The target was a bacterial protein annotated as the cytotoxic translational repressor of a toxin-antitoxin stability system. The binder was an antibody Fv, with VH and VL each numbered sequentially.

Target sequence: MKWIIETTKKAGKQLNKLPESARLAYFTLAKEMELYGPYRTNWQHYGKLKNSDDCYHCHIVSGKPTYVVCWEIQDKKLKILEVYYVGTHENVPY

Starting design: VH: EVQLVESGGGLVQPGGSLRLSCAASGFTFDDSRMVWVRQAPGKGLEWVAFINWDGSNTYYADTMKGRFTISRDNSKNTLYLQMNSLRAEDTAVYYCTRLAEGGKLLDVWGQGTLVTVSS VL: DIQMTQSPSSLSASVGDRVTITCSASSSVSYAYWYQQKPGKSPKPWIYRTNNLASGVPSRFSGSGSGTDFTLTISSLQPEDFATYYCQHSDSFPYTFGQGTKVEIK

Structure prediction before any mutation:
């Protein structure tokens, strides 16, 4: 029943550079996705990214700066998703 | 120039083994998702296996489970397919291909390497 | 596994004809992907996310569809379009291909 949360190498490095508050917020999001899946409507600015192959985003910390997480559903049957961006809003890949 | 080059194909008897290699150049291989696809002579494309960037996750089509192993060596920019217990129906051209960054298109293909399984 | 079934298996058409290839999925999928393959060559990415042309693909090609039914259309067939076209889904592993549609020029 649990979702498998993969990260890209780039996103893994981005996680290691987060300030503590953003890192804790990320792990809260990741745990929710693991238990309840990728559709996180309870998170700020959650939405499906337009013109994407099943990609989603949300804000995990609002402020200076705002931190954003982007993920892609890789397998709806095996319940696999991949986080490919964790960083500031100004550097989002969309 | 982005390039994938397969090697290691050849003639092998049923029950035998082969290891295919795919040399990657022109892109960041160690943060890529890679796929093997095969094509039997005169037939269509068949998905074989997937591997994520560090090899921690792999997925196989059912017909290859237990016989084929996908792996990678990021220090050598090389993707592998170990094929064991080969059968006549494994005769095909094997393609190394890359999933596009941020997507699911197979955007780069090698020229393929032929594996022939015959008595 | 999700199966992709293409129709027709082959077709012959004249230069300038409008050609349509269909692909049906065994269950609803988000998008179709299309590849062109010429004899003796590797497949080339052709259409992604149902209706987006890959780099270098002529504008006479288009893709459409949703759910289980997808199409690739060539508005005015050219001699260089002789090839086999494969559809694919990407909802779950394995990302299976259709069996292919061979397009021949009369």
């Amino acid at each position: 029943m649990k979702w498998i949360i993969e990260t890209t190498k780039k996103a893994g490095k981005q996680l290691n550079k987060l300030p503590e508050s953003a890192r804790l917020a990320y792990f809260t999001l990741a745990k929710e996705m693991e238990l309840y899946g990728p559709y996180r409507t309870n998170w700020q600015h959650y939405g499906k990214l337009k013109n994407s192959d099943d990609c989603y985003h949300c804000h995990i910390v609002s402020g200076k700066p705002t931190y954003v997480v982007c993920w892609e559903i890789q397998d709806k049957k095996l319940k696999i998703l991949e986080v490919y961006y964790v960083g500031t809003h100004e550097n989002v890949p969309y | 120039e982005v390039q994938l080059v397969e090697s290691g194909g050849g003639l092998v008897q049923p029950g035998g083994s082969l290891r295919l290699s795919c040399a990657a150049s022109g892109f960041t291989f160690d943060d890529s998702r890679m796929v093997w696809v095969r094509q039997a002579p005169g037939k269509g494309l068949e998905w074989v296996a997937f591997i994520n960037w560090d090899g921690s996750n792999t997925y196989y089509a059912d017909t290859m489970k237990g016989r084929f192993t996908i792996s990678r060596d990021n220090s050598k920019n090389t993707l592998y397919l170990q094929m064991n217990s080969l059968r006549a129906e494994d005769t095909a051209v094997y393609y190394c291909t890359r999933l596009a960054e941020g997507g699911k298109l197979l955007d780069v293909w090698g020229q393929g390497t032929l594996v022939t399984v015959s008595s | 596994d999700i199966q992709m079934t293409q129709s027709p298996s082959s077709l012959s058409a004249s230069v300038g004809d409008r050609v349509t290839i269909t692909c049906s999925a065994s269950s609803s999928v988000s998008y179709a992907y299309w590849y062109q393959q010429k004899p003796g060559k590797s497949p080339k990415p052709w259409i992604y996310r149902t209706n987006n042309l890959a780099s270098g693909v002529p504008s006479r090609f288009s893709g459409s569809g949703s759910g289980t039914d997808f199409t690739l259309t060539i508005s005015s067939l050219q001699p260089e379009d002789f090839a086999t076209y494969y559809c694919q889904h990407s909802d779950s592993f394995p990302y299976t291909f259709g069996q292919g549609t061979k397009v021949e020029i009369k």

The site ran from target E6 to K10, across a loop region spanning K48 to C55, and along the strands and turn between E72 and Y84. It mixed acidic and basic side chains with a small hydrophobic patch at L78 and I80. All structures here were predicted, and each reported effect rests on a computed assessment of the modelled interface, not on measurement.

The first variant combined VH R33A, VH N57V and VL Y33V. VH R33 had formed a salt bridge with target E72, while VH N57 and VL Y33 had hydrogen-bonded to target E6 and D53, respectively. The combination was predicted to be strongly deleterious, and the starting sequence remained the working design. No reliable binding mode emerged. Stripping polar partners from three acidic residues was a plausible cause, though no single mutation could be blamed.

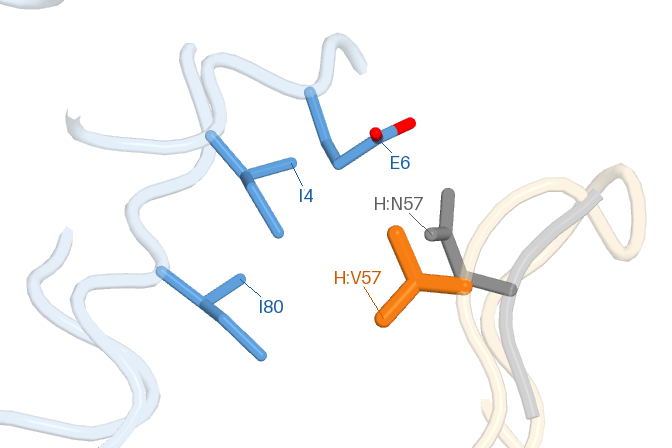
VH N57V near target I4, E6 and I80, with the old side chain in gray, the new one in orange and target residues in blue. The close-ups each come from a single predicted structure, whose polar contacts are dashed; the text goes by what most predictions agree on, which may be fewer bonds.

VL D91H replaced an aspartate that held target K76 through both a salt bridge and a backbone hydrogen bond. This mutation alone was predicted to be highly deleterious and was discarded. The complex could not be modelled with confidence, suggesting that a bulky, largely uncharged ring suited this spot beside a lysine less well than a short acid.

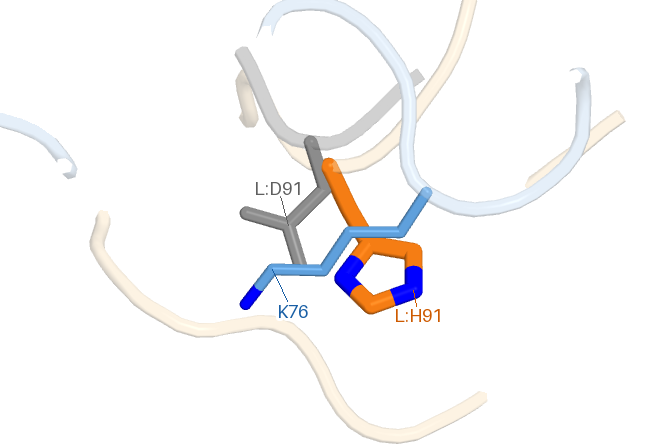
VL D91H beside target K76.

Next came VH S56T with VH E101Q. The serine had grazed target E6, and the glutamate had paired with target K10. Predicted to be beneficial, this variant became the working design. VH T56 made no lasting contact and VH Q101 only brushed target T8, but VH R33 gained a salt bridge with target E82, and VL F93 packed against target Q74. Removing a negative charge may have helped CDR-H3 settle near the target's acidic residues, although the two mutations were not separated.

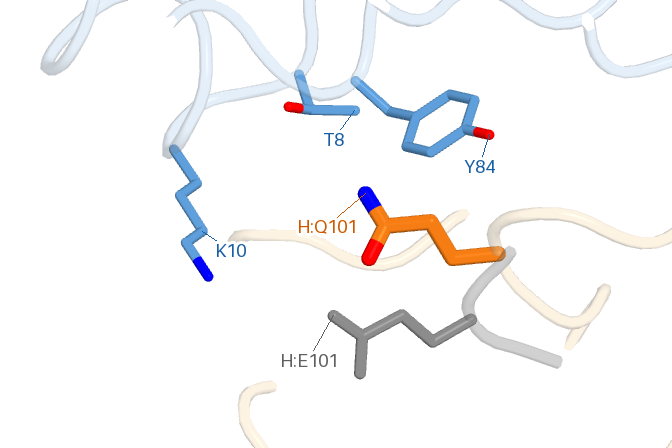
VH E101Q with target T8, K10 and Y84.

VH G103T added a side chain to a glycine whose backbone hydrogen-bonded to target E72. The predicted effect was beneficial, and the mutation was carried forward. The threonine hardly met target D53, but VH G102 now made backbone hydrogen bonds to target D53 and E72, and VH Q101 rested against target Y84. VH K104 and VL R49 each lost an interaction with target D53. The branched residue probably acted by reshaping the loop.

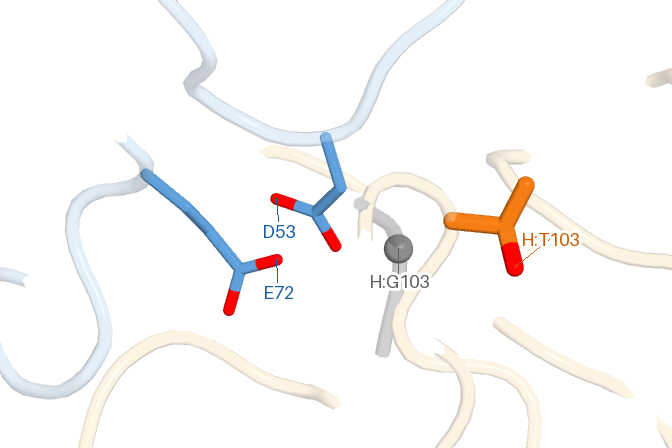
VH G103T near target D53 and E72.

VH N52R and VL S30K introduced two positive charges. The asparagine had lain at the edge of target E6, and the serine had hydrogen-bonded to target D54 and K76. The pair was predicted to be deleterious and was dropped. VH R52 formed a salt bridge with target E6, and VL K30 another with target D54. However, that lysine also approached target K48 and K76, and VH K104 lost its salt bridge with target D53. Repulsion may have outweighed the new pairings.

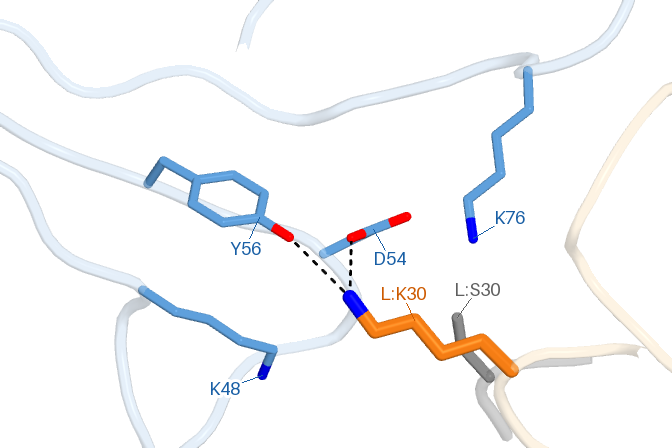
VL S30K among target K48, D54, Y56 and K76.

VH N52T changed the same asparagine, with its marginal contact to target E6, in isolation. The prediction was deleterious, so the asparagine stayed. Threonine touched E6 just as lightly, and the contacts did not explain the result.

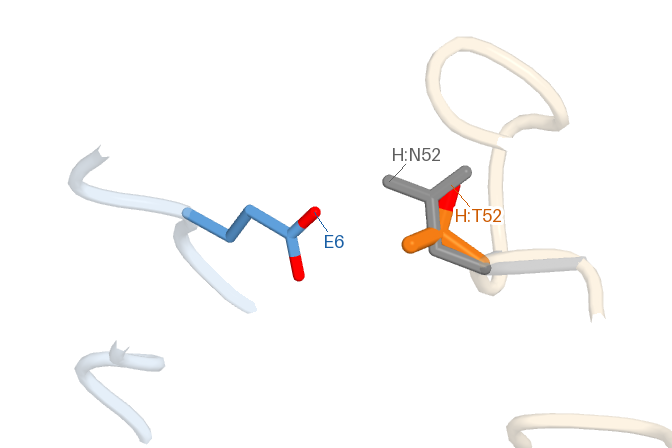
VH N52T next to target E6.

Another variant paired VL Y31W with VL S92D. The tyrosine had hydrogen-bonded to target K48 and lain against D53, while the serine had skimmed target D75, K76 and K77. Together the mutations were predicted to be deleterious, and neither was kept. The tryptophan hydrogen-bonded to D53 but no longer to K48. The aspartate bonded to the backbone of K76 and K77 but sat close to the like-charged D75, a possible source of the penalty.

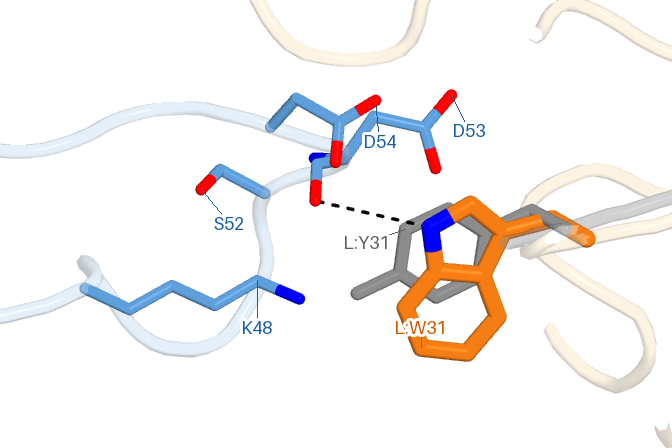
VL Y31W with target K48, S52, D53 and D54.

VH D30Q and VH Y59S altered an aspartate salt-bridged to target K9 and a tyrosine packed against target L78. A strongly deleterious effect was predicted, leaving the working design unchanged. The variant had no dependable docked structure. Losing the charge pair, the aromatic cover over the hydrophobic patch, or both could have been responsible.

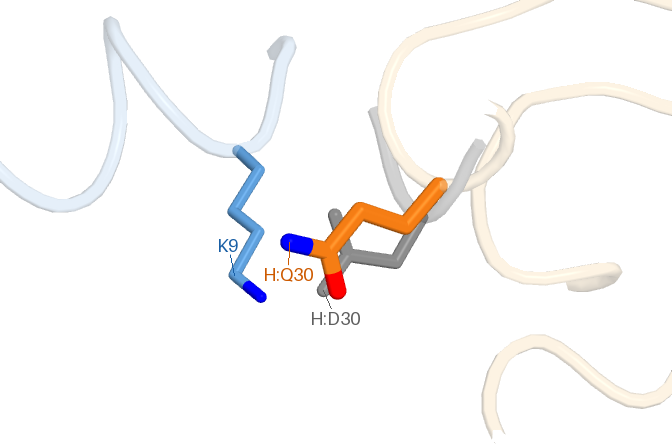
VH D30Q beside target K9.

VH R33K was tried with VL F93P. The arginine had bridged target E72 and E82, and the phenylalanine had lain on target Q74 and D75, with a backbone hydrogen bond to D75. This variant was rejected after being predicted to be severely deleterious. Its placement on the target was uncertain. Lysine lacks the broad guanidinium group that can span two carboxylates, and proline lacks both an aromatic ring and a backbone NH, so either mutation might have done the damage.

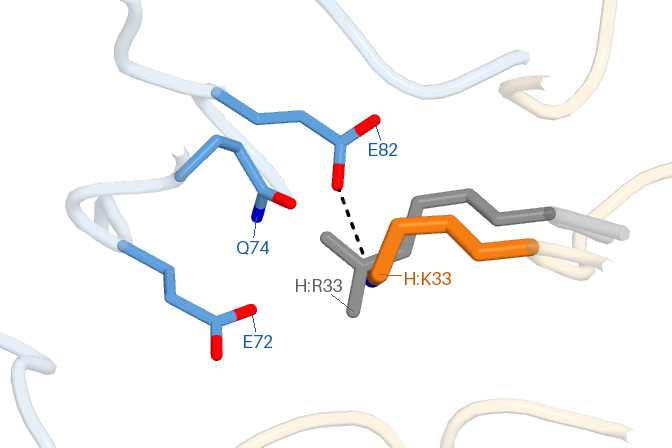
VH R33K near target E72, Q74 and E82.

VH D30S and VL R49G shortened the partner of target K9 and an arginine lying along target N51, S52 and D53. The predicted outcome was deleterious, and both were set aside. The serine still hydrogen-bonded to K9, and the glycine backbone bonded to D53. However, neighbouring VH D31 lost its hold on target K9 and K10. Reduced contact at two separate parts of the site was a likely explanation.

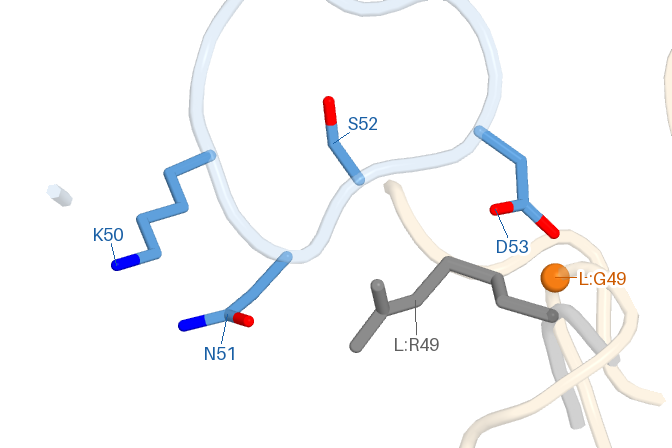
VL R49G along target K50, N51, S52 and D53.

VH W53T and VH G102Y removed one aromatic ring and added another. The tryptophan had covered target T8 and K9 and bonded to the T7 backbone, while the glycine had bonded to target D53 and E72. The exchange was predicted to be neutral and was not adopted. The threonine scarcely reached T8, and VH D54 replaced VH D30 against K9. The tyrosine packed against target S52, C55 and Y84, so gains in one region may have offset losses in the other.

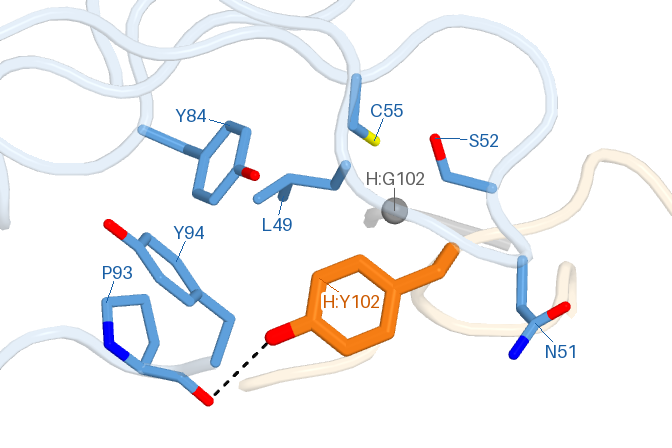
VH G102Y with target residues including S52, C55, Y84 and P93.

VH T56S, a reversion, was combined with VH A100P and VL Y95H. The threonine had no persistent contact, the alanine had grazed target E72, and the tyrosine had hydrogen-bonded to the backbone of target Q74. The set was predicted to be beneficial, and all three entered the working design. Only the histidine touched the target, lightly, at Q74. VH R33 gained a hydrogen bond to Q74, and contacts around target D53 rearranged. Proline may have stiffened CDR-H3, but the contacts did not single out a cause.

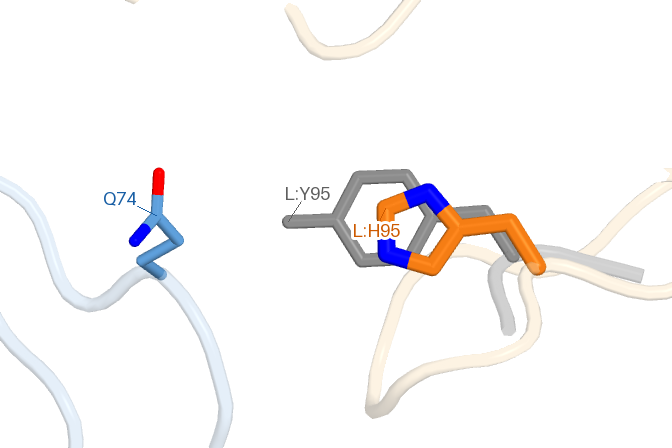
VL Y95H beside target Q74.

VH D30S then reappeared with VH F50G and VL D91E. The original residues had paired with target K9, packed against target Q74 and bonded to the backbone of target K76, respectively. This combination was predicted to be strongly deleterious and was not retained. The glutamate formed a salt bridge with K76, but the serine and glycine made no stable contact, and VH D31 slipped from target T8 and K9. These losses probably outweighed the added charge pair.

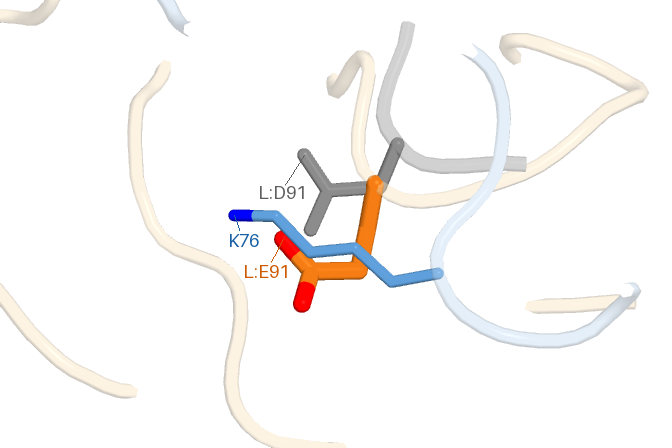
VL D91E next to target K76.

VH F50L and VH Y59F changed the rings resting on target Q74 and on target L78 and I80, respectively. Although conservative, the pair was predicted to be deleterious, and the original residues stayed. VH F59 preserved the hydrophobic packing, whereas VH L50 lost Q74, and the salt bridge from VH R33 to target E82 disappeared. This pointed tentatively to the loss of the ring at VH 50, though the missing tyrosine hydroxyl could also have mattered.

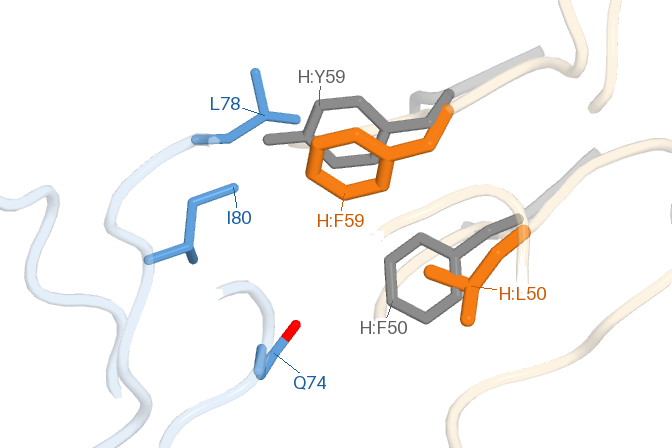
VH F50L and VH Y59F with target Q74, L78 and I80.

VL R49I replaced the arginine that lay along target N51 to D53 and by then had regained its salt bridge with D53. Its predicted effect was neutral, so the working design kept arginine. Isoleucine still packed against target S52 and D53, and VH K104 took over the salt bridge. The charge at VL 49 therefore seemed dispensable.

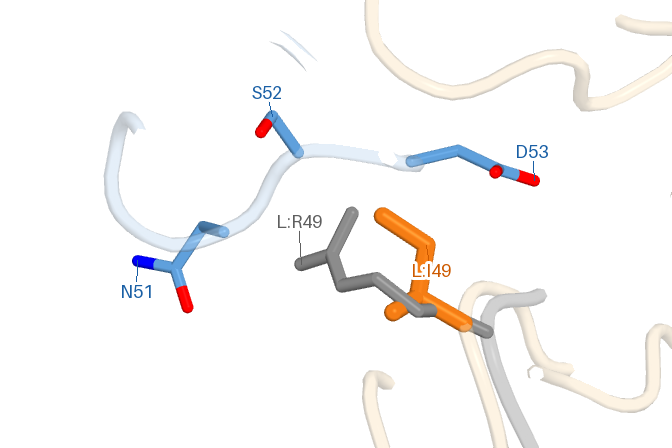
VL R49I along target N51, S52 and D53.

The best design overall carried VH A100P, VH E101Q, VH G103T and VL Y95H. It had a confidently modelled interface and was predicted to be far better than the start.

Final design: VH: EVQLVESGGGLVQPGGSLRLSCAASGFTFDDSRMVWVRQAPGKGLEWVAFINWDGSNTYYADTMKGRFTISRDNSKNTLYLQMNSLRAEDTAVYYCTRLPQGTKLLDVWGQGTLVTVSS VL: DIQMTQSPSSLSASVGDRVTITCSASSSVSYAYWYQQKPGKSPKPWIYRTNNLASGVPSRFSGSGSGTDFTLTISSLQPEDFATYYCQHSDSFPHTFGQGTKVEIK

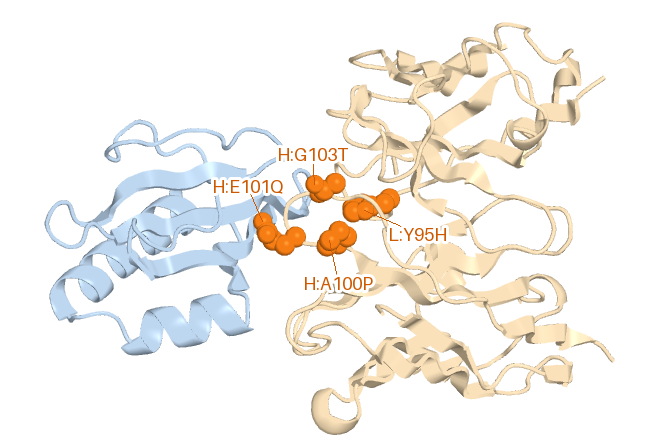
The whole final complex, with the target in pale blue, the binder in pale orange and side chains that differ from the start as orange spheres.

Overall, the predictions favored a binder matched to the target's local charges: acidic VH D30 and D31 at target K9 and K10, VH R33 between target E72 and E82, and a short acid at VL 91 beside target K76. They favored aromatic cover from VH F50 and VL F93 at target Q74, VH Y59 at L78 and I80, and VL Y31 and Y33 at D53, although these preferences came from combined mutations. In CDR-H3, the preferred sequence had proline at 100, neutral glutamine at 101 and threonine at 103, with the backbone engaging target D53 and E72. VH 52 was best left as asparagine, while VL 49 tolerated a hydrophobic replacement. The predictions argued against shrinking several contact residues at once, or placing a new charge beside like charges on the target, even when it formed new bonds.